Client: An isoleucine on one strand of my target touches both chains of my antibody Fv. The target is the Myroides nucleoid-associated protein I6I88_14010.

Target: MFGDLMGMMGKLQETQAKIEETKKRLDTILIDEKSSDELLQVTLTANRTIRSLSISDELMEDKDQLEDYLVLVLNRAIEKATAIHEAELAAAAKDGMPNIPGLDLFK

Starting Fv: VH: EVQLVESGGGLVQPGGSLRLSCAASGFSFDDPTSHWVRQAPGKGLEWVGLINLKYSFRIYDPKFQDRATISADNSKNTAYLQMNSLRAEDTAVYYCARSKDENLQYWGQGTLVTVSS VL: DIQMTQSPSSLSASVGDRVTITCRASRDLSKKLNWYQQKPGKAPKVLIYYADKLKEGVPSRFSGSGSGTDYTLTISSLQPEDFATYYCLQNGLLQFTFGQGTKVEIK

The predicted pose of the binder on its target:
């Protein structure tokens, strides 16, 4: 009984280490999003850190349009980054889980 | 049938840049990941990075992340590798590869980049 | 940072010999490890994926085994066409990493 508890604690520590390493590696995943007319492009990490914005000169001429584009494109990028973030952390926490359809990065 | 054709290799001066293309045909959207792998003469294989064409994300080996950019043009079914600040050790055959069934199953023939004065 | 160490770096063997090549990872790969064969002047060719699954069309003298951090490629009876360089590749962490390679030469 005590040996079973020590074995379980060791497995939990190993799982936590995998989760922490996966978080660090998520900074190496770069998600690109853009408007349909490509006037606005953004790049995020899978930890939802913004790495770059590319705004066309044309879009800069209309502040209200720029703000609308930013909200739309950034929210789409955040949604994609969040899906990847959650899938990768769930896989790290549950080593040997079935693949999540559509998010298997290395099939 | 899947086919991959690299192009854009050649002689480049130190400090210069390379831009390689990988034209693809016959690929399934089920596994839309395109990879770049290089091999210096007489040396081993070295993974550079990938782009996932379905979800529009990229992953690099950290040693290349600051000077490499992998991109794609889905309308041309073509992936690209741009590398800047080239040095002699960047001399290599550059392969593109596509995954299927969790492995790099399809490979191009490679294109040679020589970095020399 | 993932370390992938192949052993040996090279070996000499005769036709008919049993050849064993090992690949050790700095962390658990959960069997997401592939084996590739490369002949001079040619692109690599996958032999084994998911540690022990033989790619269609690859001769049955090739087999893979292992789990966790330790993986093995075995050639049960070496043939003349098997003299090549062999690489392991991990795809169980967000980045892909090749081993250094093992050159198999005629003795």
């Amino acid at each position: 009984m005590f040996g079973d508890l020590m074995g379980m604690m060791g497995k939990l520590q190993e799982t936590q280490a995998k989760i922490e390493e996966t978080k660090k590696r998520l900074d190496t995943i770069l998600i690109d999003e853009k408007s349909s007319d490509e006037l606005l492009q953004v790049t995020l990490t899978a930890n939802r850190t913004i790495r770059s914005l590319s705004i066309s000169d044309e879009l800069m001429e209309d502040k209200d349009q720029l703000e609308d584009y930013l909200v739309l494109v950034l929210n789409r990028a955040i949604e994609k980054a969040t899906a990847i973030h959650e899938a990768e952390l769930a896989a790290a926490a549950k080593d040997g889980m079935p693949n999540i359809p559509g998010l298997d990065l290395f099939k | 049938e899947v086919q991959l054709v690299e192009s854009g290799g050649g002689l480049v001066q130190p400090g210069g840049s390379l831009r390689l293309s990988c034209a693809a045909s016959g690929f399934s959207f089920d596994d839309p990941t395109s990879h770049w792998v290089r091999q210096a003469p007489g040396k081993g294989l070295e993974w550079v990075g990938l782009i996932n064409l379905k979800y529009s994300f990229r992953i690099y080996d950290p040693k290349f992340q600051d000077r490499a950019t992998i991109s794609a043009d889905n309308s041309k079914n073509t992936a690209y590798l741009q590398m800047n600040s080239l040095r002699a050790e960047d001399t290599a055959v550059y392969y593109c590869a596509r995954s299927k069934d969790e492995n790099l199953q399809y490979w191009g023939q490679g294109t040679l980049v020589t970095v020399s004065s | 940072d993932i370390q992938m160490t192949q052993s040996p770096s090279s070996l000499s063997a005769s036709v008919g010999d049993r050849v064993t090549i090992t690949c050790r990872a700095s962390r658990d790969l959960s069997k997401k490890l592939n084996w590739y064969q490369q002949k001079p002047g040619k692109a690599p060719k996958v032999l084994i994926y998911y540690a022990d699954k033989l790619k269609e069309g690859v001769p049955s003298r090739f087999s893979g085994s292992g789990s966790g951090t330790d993986y093995t490629l075995t050639i049960s009876s070496l043939q003349p066409e098997d003299f090549a360089t062999y690489y392991c590749l991990q795809n169980g962490l967000l980045q892909f990493t090749f081993g250094q390679g093992t050159k198999v030469e005629i003795k």

Consultant: That is I29. Binder residues take HC or LC, numbered sequentially along each chain; unprefixed residues are the target's. HC F57, HC I59 and LC L94 surround I29, while HC S56 and HC R58 pair backbones with D32 and L30. Every structure and outcome here is computed, with no measurements involved.

Client: Take the best design so far as the parent. Do E to D at HC position 102, R to N at LC position 27 and L to M at LC position 93 cost any binding?

Consultant: Yes, predicted binding drops. In the parent, HC E102 sits near like-charged D104, LC R27 forms a salt bridge with E21, and LC L93 grazes R25. Losing that bridge may matter, but this mutant cannot be placed reliably.

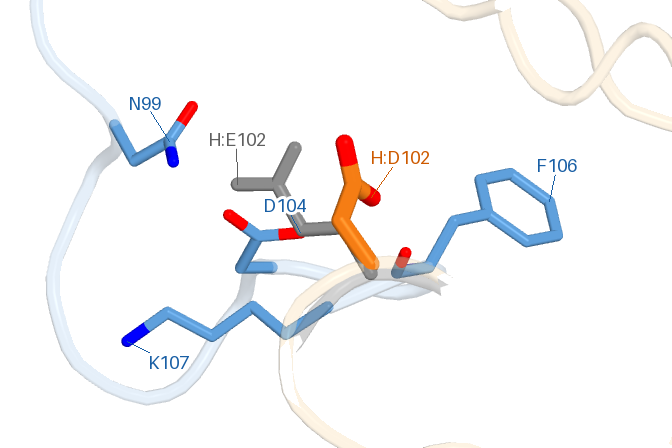
E to D at HC position 102, overlaid on the parent's pose near N99, D104, F106 and K107, with the old side chain gray, the new orange and target residues blue. Dashes in these pictures mark polar contacts in a single prediction; a bond that most other predictions lack is treated as absent in the text.

Client: Is N to P at LC position 91 better, worse or the same?

Consultant: About the same in prediction, so the parent stays. Neither side chain holds a lasting target contact, although LC L93 and LC Q95 gain contacts with R25.

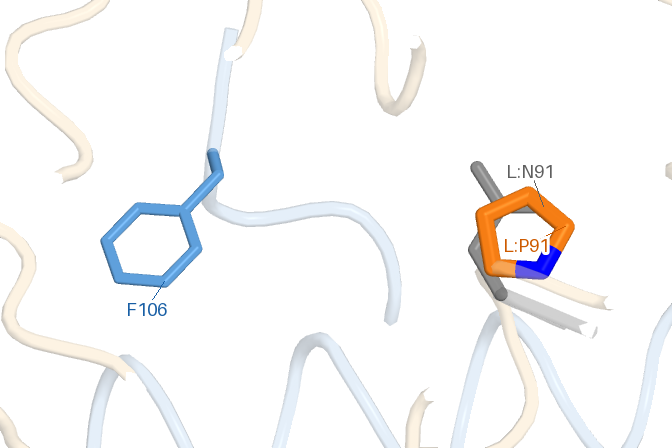
N to P at LC position 91, with F106.

Client: Is N to Y at LC position 91 predicted to be an improvement?

Consultant: No, roughly equal. The larger ring, like the asparagine, finds no consistent partner.

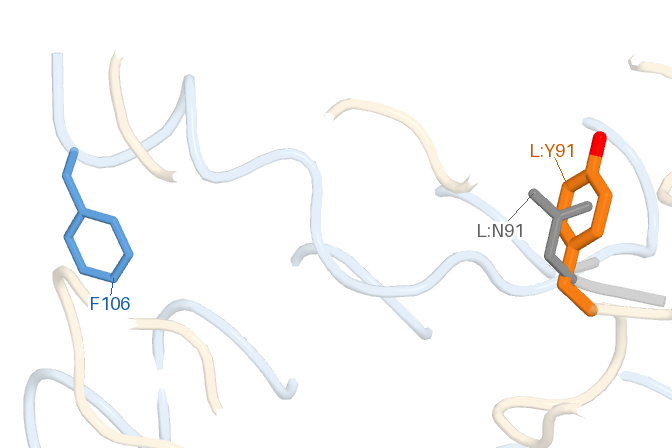
N to Y at LC position 91, with F106.

Client: Does L to R at LC position 93 cost anything?

Consultant: Yes, modelled binding weakens. The leucine brushes R25, so arginine might meet repulsion there, though the mutant's pose is too uncertain to tell.

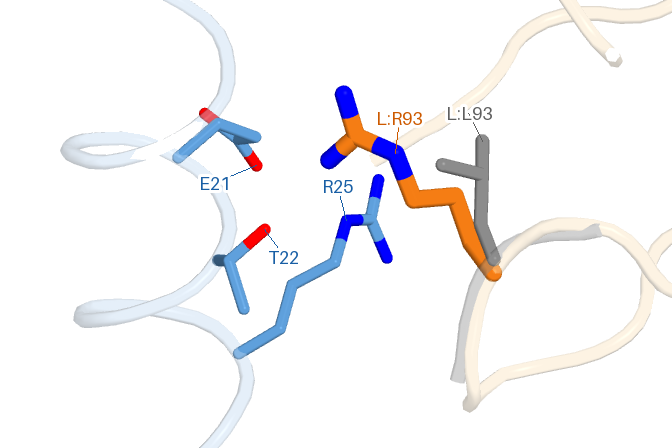
L to R at LC position 93, overlaid on the parent's pose near E21, T22 and R25.

Client: How does a mutant with D to Y at HC position 31, D to N at LC position 28 and F to W at LC position 96 compare?

Consultant: It is predicted to be worse. None of the original residues steadily touches the target and no dependable pose emerges, so contacts leave this unexplained.

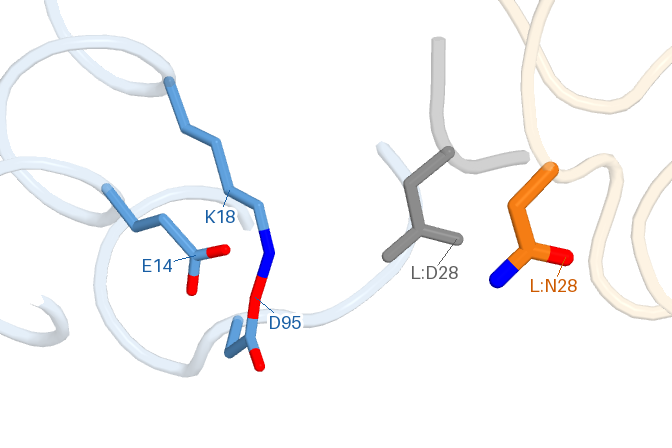
D to N at LC position 28, with E14, K18 and D95.

Client: Do the HC swaps S to H at position 56, R to Y at position 58 and E to I at position 102 improve the prediction?

Consultant: No, a large step backward. Tyrosine cannot reproduce the salt bridge from HC R58 to D32, and histidine might disturb the strand pairing. With three swaps and no trustworthy pose, the cause stays open.

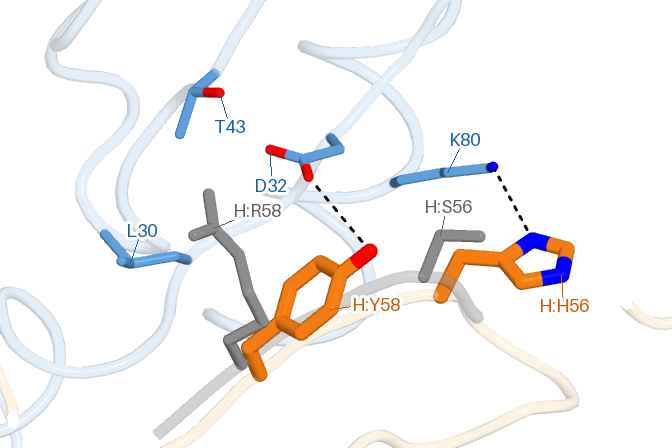
R to Y at HC position 58 and S to H at HC position 56, with L30, D32, T43 and K80.

Client: Is there a cost to S to G at HC position 56, R to F at HC position 58 and R to S at LC position 27?

Consultant: No, predicted binding roughly holds, and the parent stays. The salt bridges to D32 and E21 go, as does the backbone bond to D32. HC F58 keeps the backbone bond to L30 and lies against L30 and D32, suggesting those bridges are dispensable here.

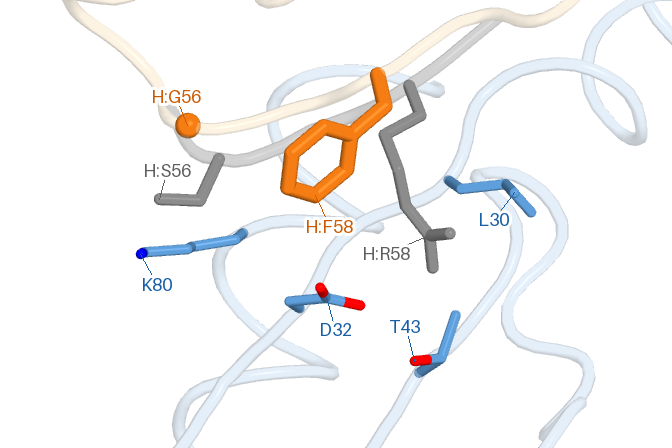
R to F at HC position 58 and S to G at HC position 56, with L30, D32, T43 and K80.

Client: Is combining F to I at HC position 57, N to Y at LC position 91 and L to R at LC position 93 better, worse or the same?

Consultant: Far better in prediction, and it becomes the parent. The pose shifts and engages the target's C-terminal loop. HC F57 touches I29, I31, I84 and L105, whereas the smaller HC I57 touches I29 and L103, and HC L50 takes up L105. LC Y91 meets F106 and hydrogen-bonds to the K107 backbone. LC R93 forms a salt bridge with D95, bonds to the G96 backbone and rests on P98.

Alone, the tyrosine is neutral and the arginine harmful, so their value seems to depend on context. No mutant isolates the isoleucine.

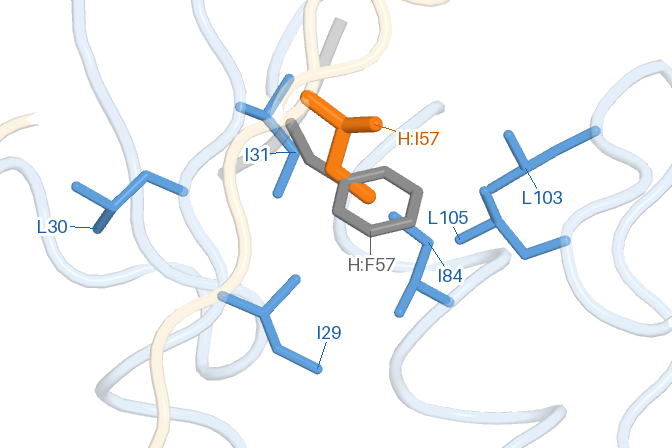
F to I at HC position 57, with I29, L30, I31, I84, L103 and L105.

Client: Is D to Y at HC position 31 expected to improve on this parent?

Consultant: No, a step backward. The aspartate skims K107, the tyrosine has no stable contact, and HC K100 loses its bond to K107. A negative charge may help hold that lysine nearby.

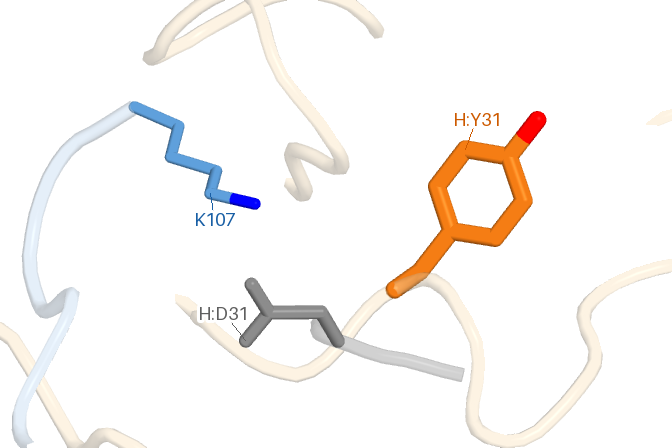
D to Y at HC position 31, with K107.

Client: Does R to T at LC position 27 cost us anything?

Consultant: No, it gains predicted binding and is carried forward. Arginine reaches D95 and the A91 and A92 backbones, but sits near positive K18. Threonine hydrogen-bonds to D95 without that repulsion, which plausibly helps. LC D28 also gains a backbone bond to D95, LC K32 meets M97, and HC T33 meets L105.

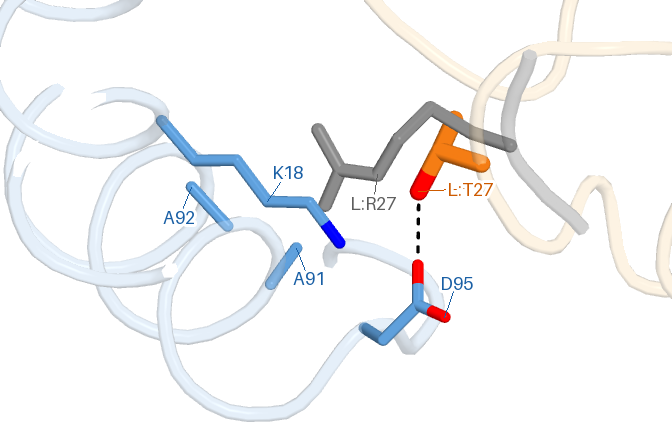
R to T at LC position 27, with K18, A91, A92 and D95.

Client: Where does L to S at LC position 94 stand against the parent?

Consultant: Far worse, as computed. Leucine nestles among I29, E88 and F106. Serine still touches I29 and bonds to E88 but loses F106; the pose shifts, and HC T33 and HC L50 leave L105. The leucine's nonpolar bulk probably ties strand, helix and loop together.

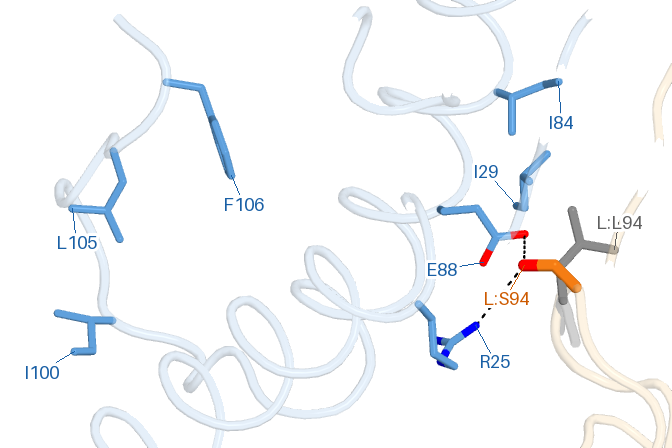
L to S at LC position 94, with R25, I29, E88, L105 and F106.

Client: Do T to V at HC position 33, R to W at HC position 58 and F to L at LC position 96 bring a predicted improvement?

Consultant: No, a large setback. HC V33 retains L105. HC W58 keeps the L30 backbone bond but forfeits the D32 salt bridge, and LC position 96 moves from L105 to F106. Either change could hurt, but neither is isolated.

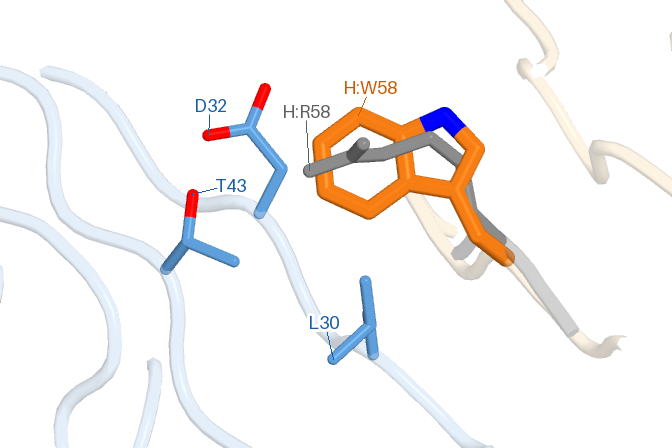
R to W at HC position 58, with L30, D32 and T43.

Client: Do we give up binding with T to K at HC position 33, S to L at HC position 99 and L to S at LC position 94?

Consultant: Yes, a loss is predicted. HC K33 keeps L105 and adds K107, and HC L99 reaches F106. LC S94 offers only hydrogen bonds to E88, so the additions may fail to replace the leucine's packing.

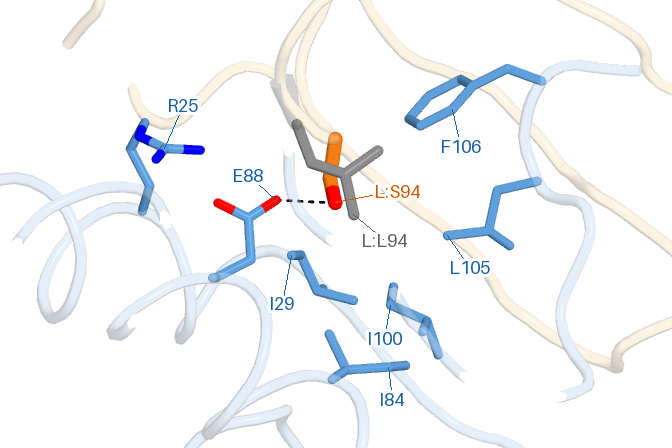
L to S at LC position 94, with I29, I84, E88 and F106.

Client: Is N to S at HC position 103 better, worse or the same?

Consultant: Much the same in prediction, so it is not kept. The hydrogen bond to the L105 backbone disappears, perhaps offset as HC H35 and HC S99 settle against F106 and HC N52 against L105.

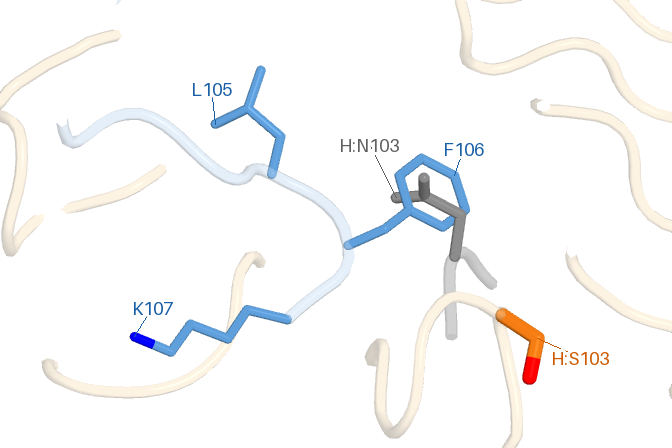
N to S at HC position 103, with L105, F106 and K107.

Client: Would S to L at HC position 99, N to S at HC position 103 and L to S at LC position 94 improve on the parent?

Consultant: No, predicted binding falls. HC L99 gains packing against F106 and K107, but HC S103 loses contact, LC S94 bonds only to E88, and HC T33 and LC F96 release L105. Every mutant carrying LC S94 fares worse, making it the likeliest cause.

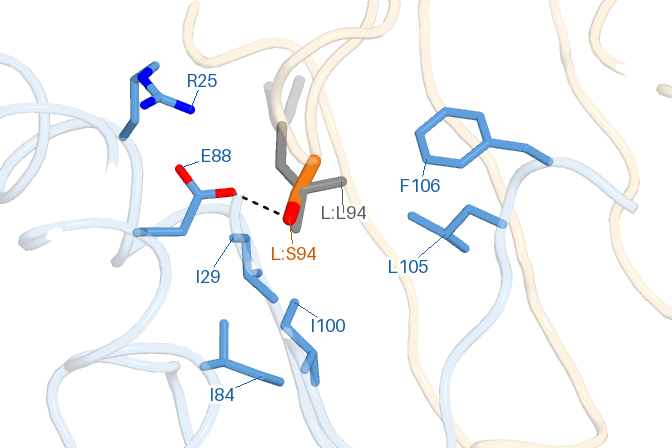
L to S at LC position 94, with I29, E88, L105 and F106.

Client: Which design is best overall?

Consultant: The one carrying HC I57, LC T27, LC Y91 and LC R93. It is predicted to bind far better than the start, with a confidently modelled interface.

Final Fv: VH: EVQLVESGGGLVQPGGSLRLSCAASGFSFDDPTSHWVRQAPGKGLEWVGLINLKYSIRIYDPKFQDRATISADNSKNTAYLQMNSLRAEDTAVYYCARSKDENLQYWGQGTLVTVSS VL: DIQMTQSPSSLSASVGDRVTITCRASTDLSKKLNWYQQKPGKAPKVLIYYADKLKEGVPSRFSGSGSGTDYTLTISSLQPEDFATYYCLQYGRLQFTFGQGTKVEIK

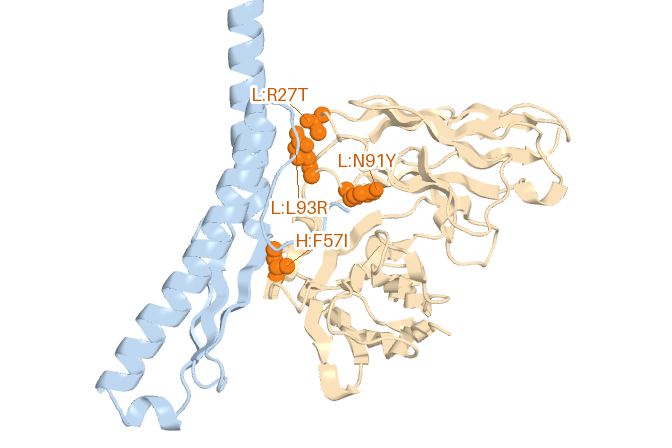
The final complex, with the target pale blue, the binder pale orange and side chains that differ from the start as orange spheres.

Client: What does this target want from a binder?

Consultant: The predictions favor gripping both its strand and its C-terminal loop. HC positions 56, 58 and 60 pair backbones with D32, L30 and T28, while aliphatic HC I57 and HC I59 cover I29. The loop's L103, L105 and F106 suit nonpolar or aromatic partners, including HC L50, HC I57, LC Y91, LC F96 and, most clearly, LC L94. Near D95 they favor a small, neutral hydrogen-bonder at LC position 27. LC R93 is favored only in the company of HC I57 and LC Y91.

They argue against serine at LC position 94, tyrosine in place of HC D31, and probably positive charge beside K18. Keeping HC R58 is prudent, although one mutant with phenylalanine there holds level with the start.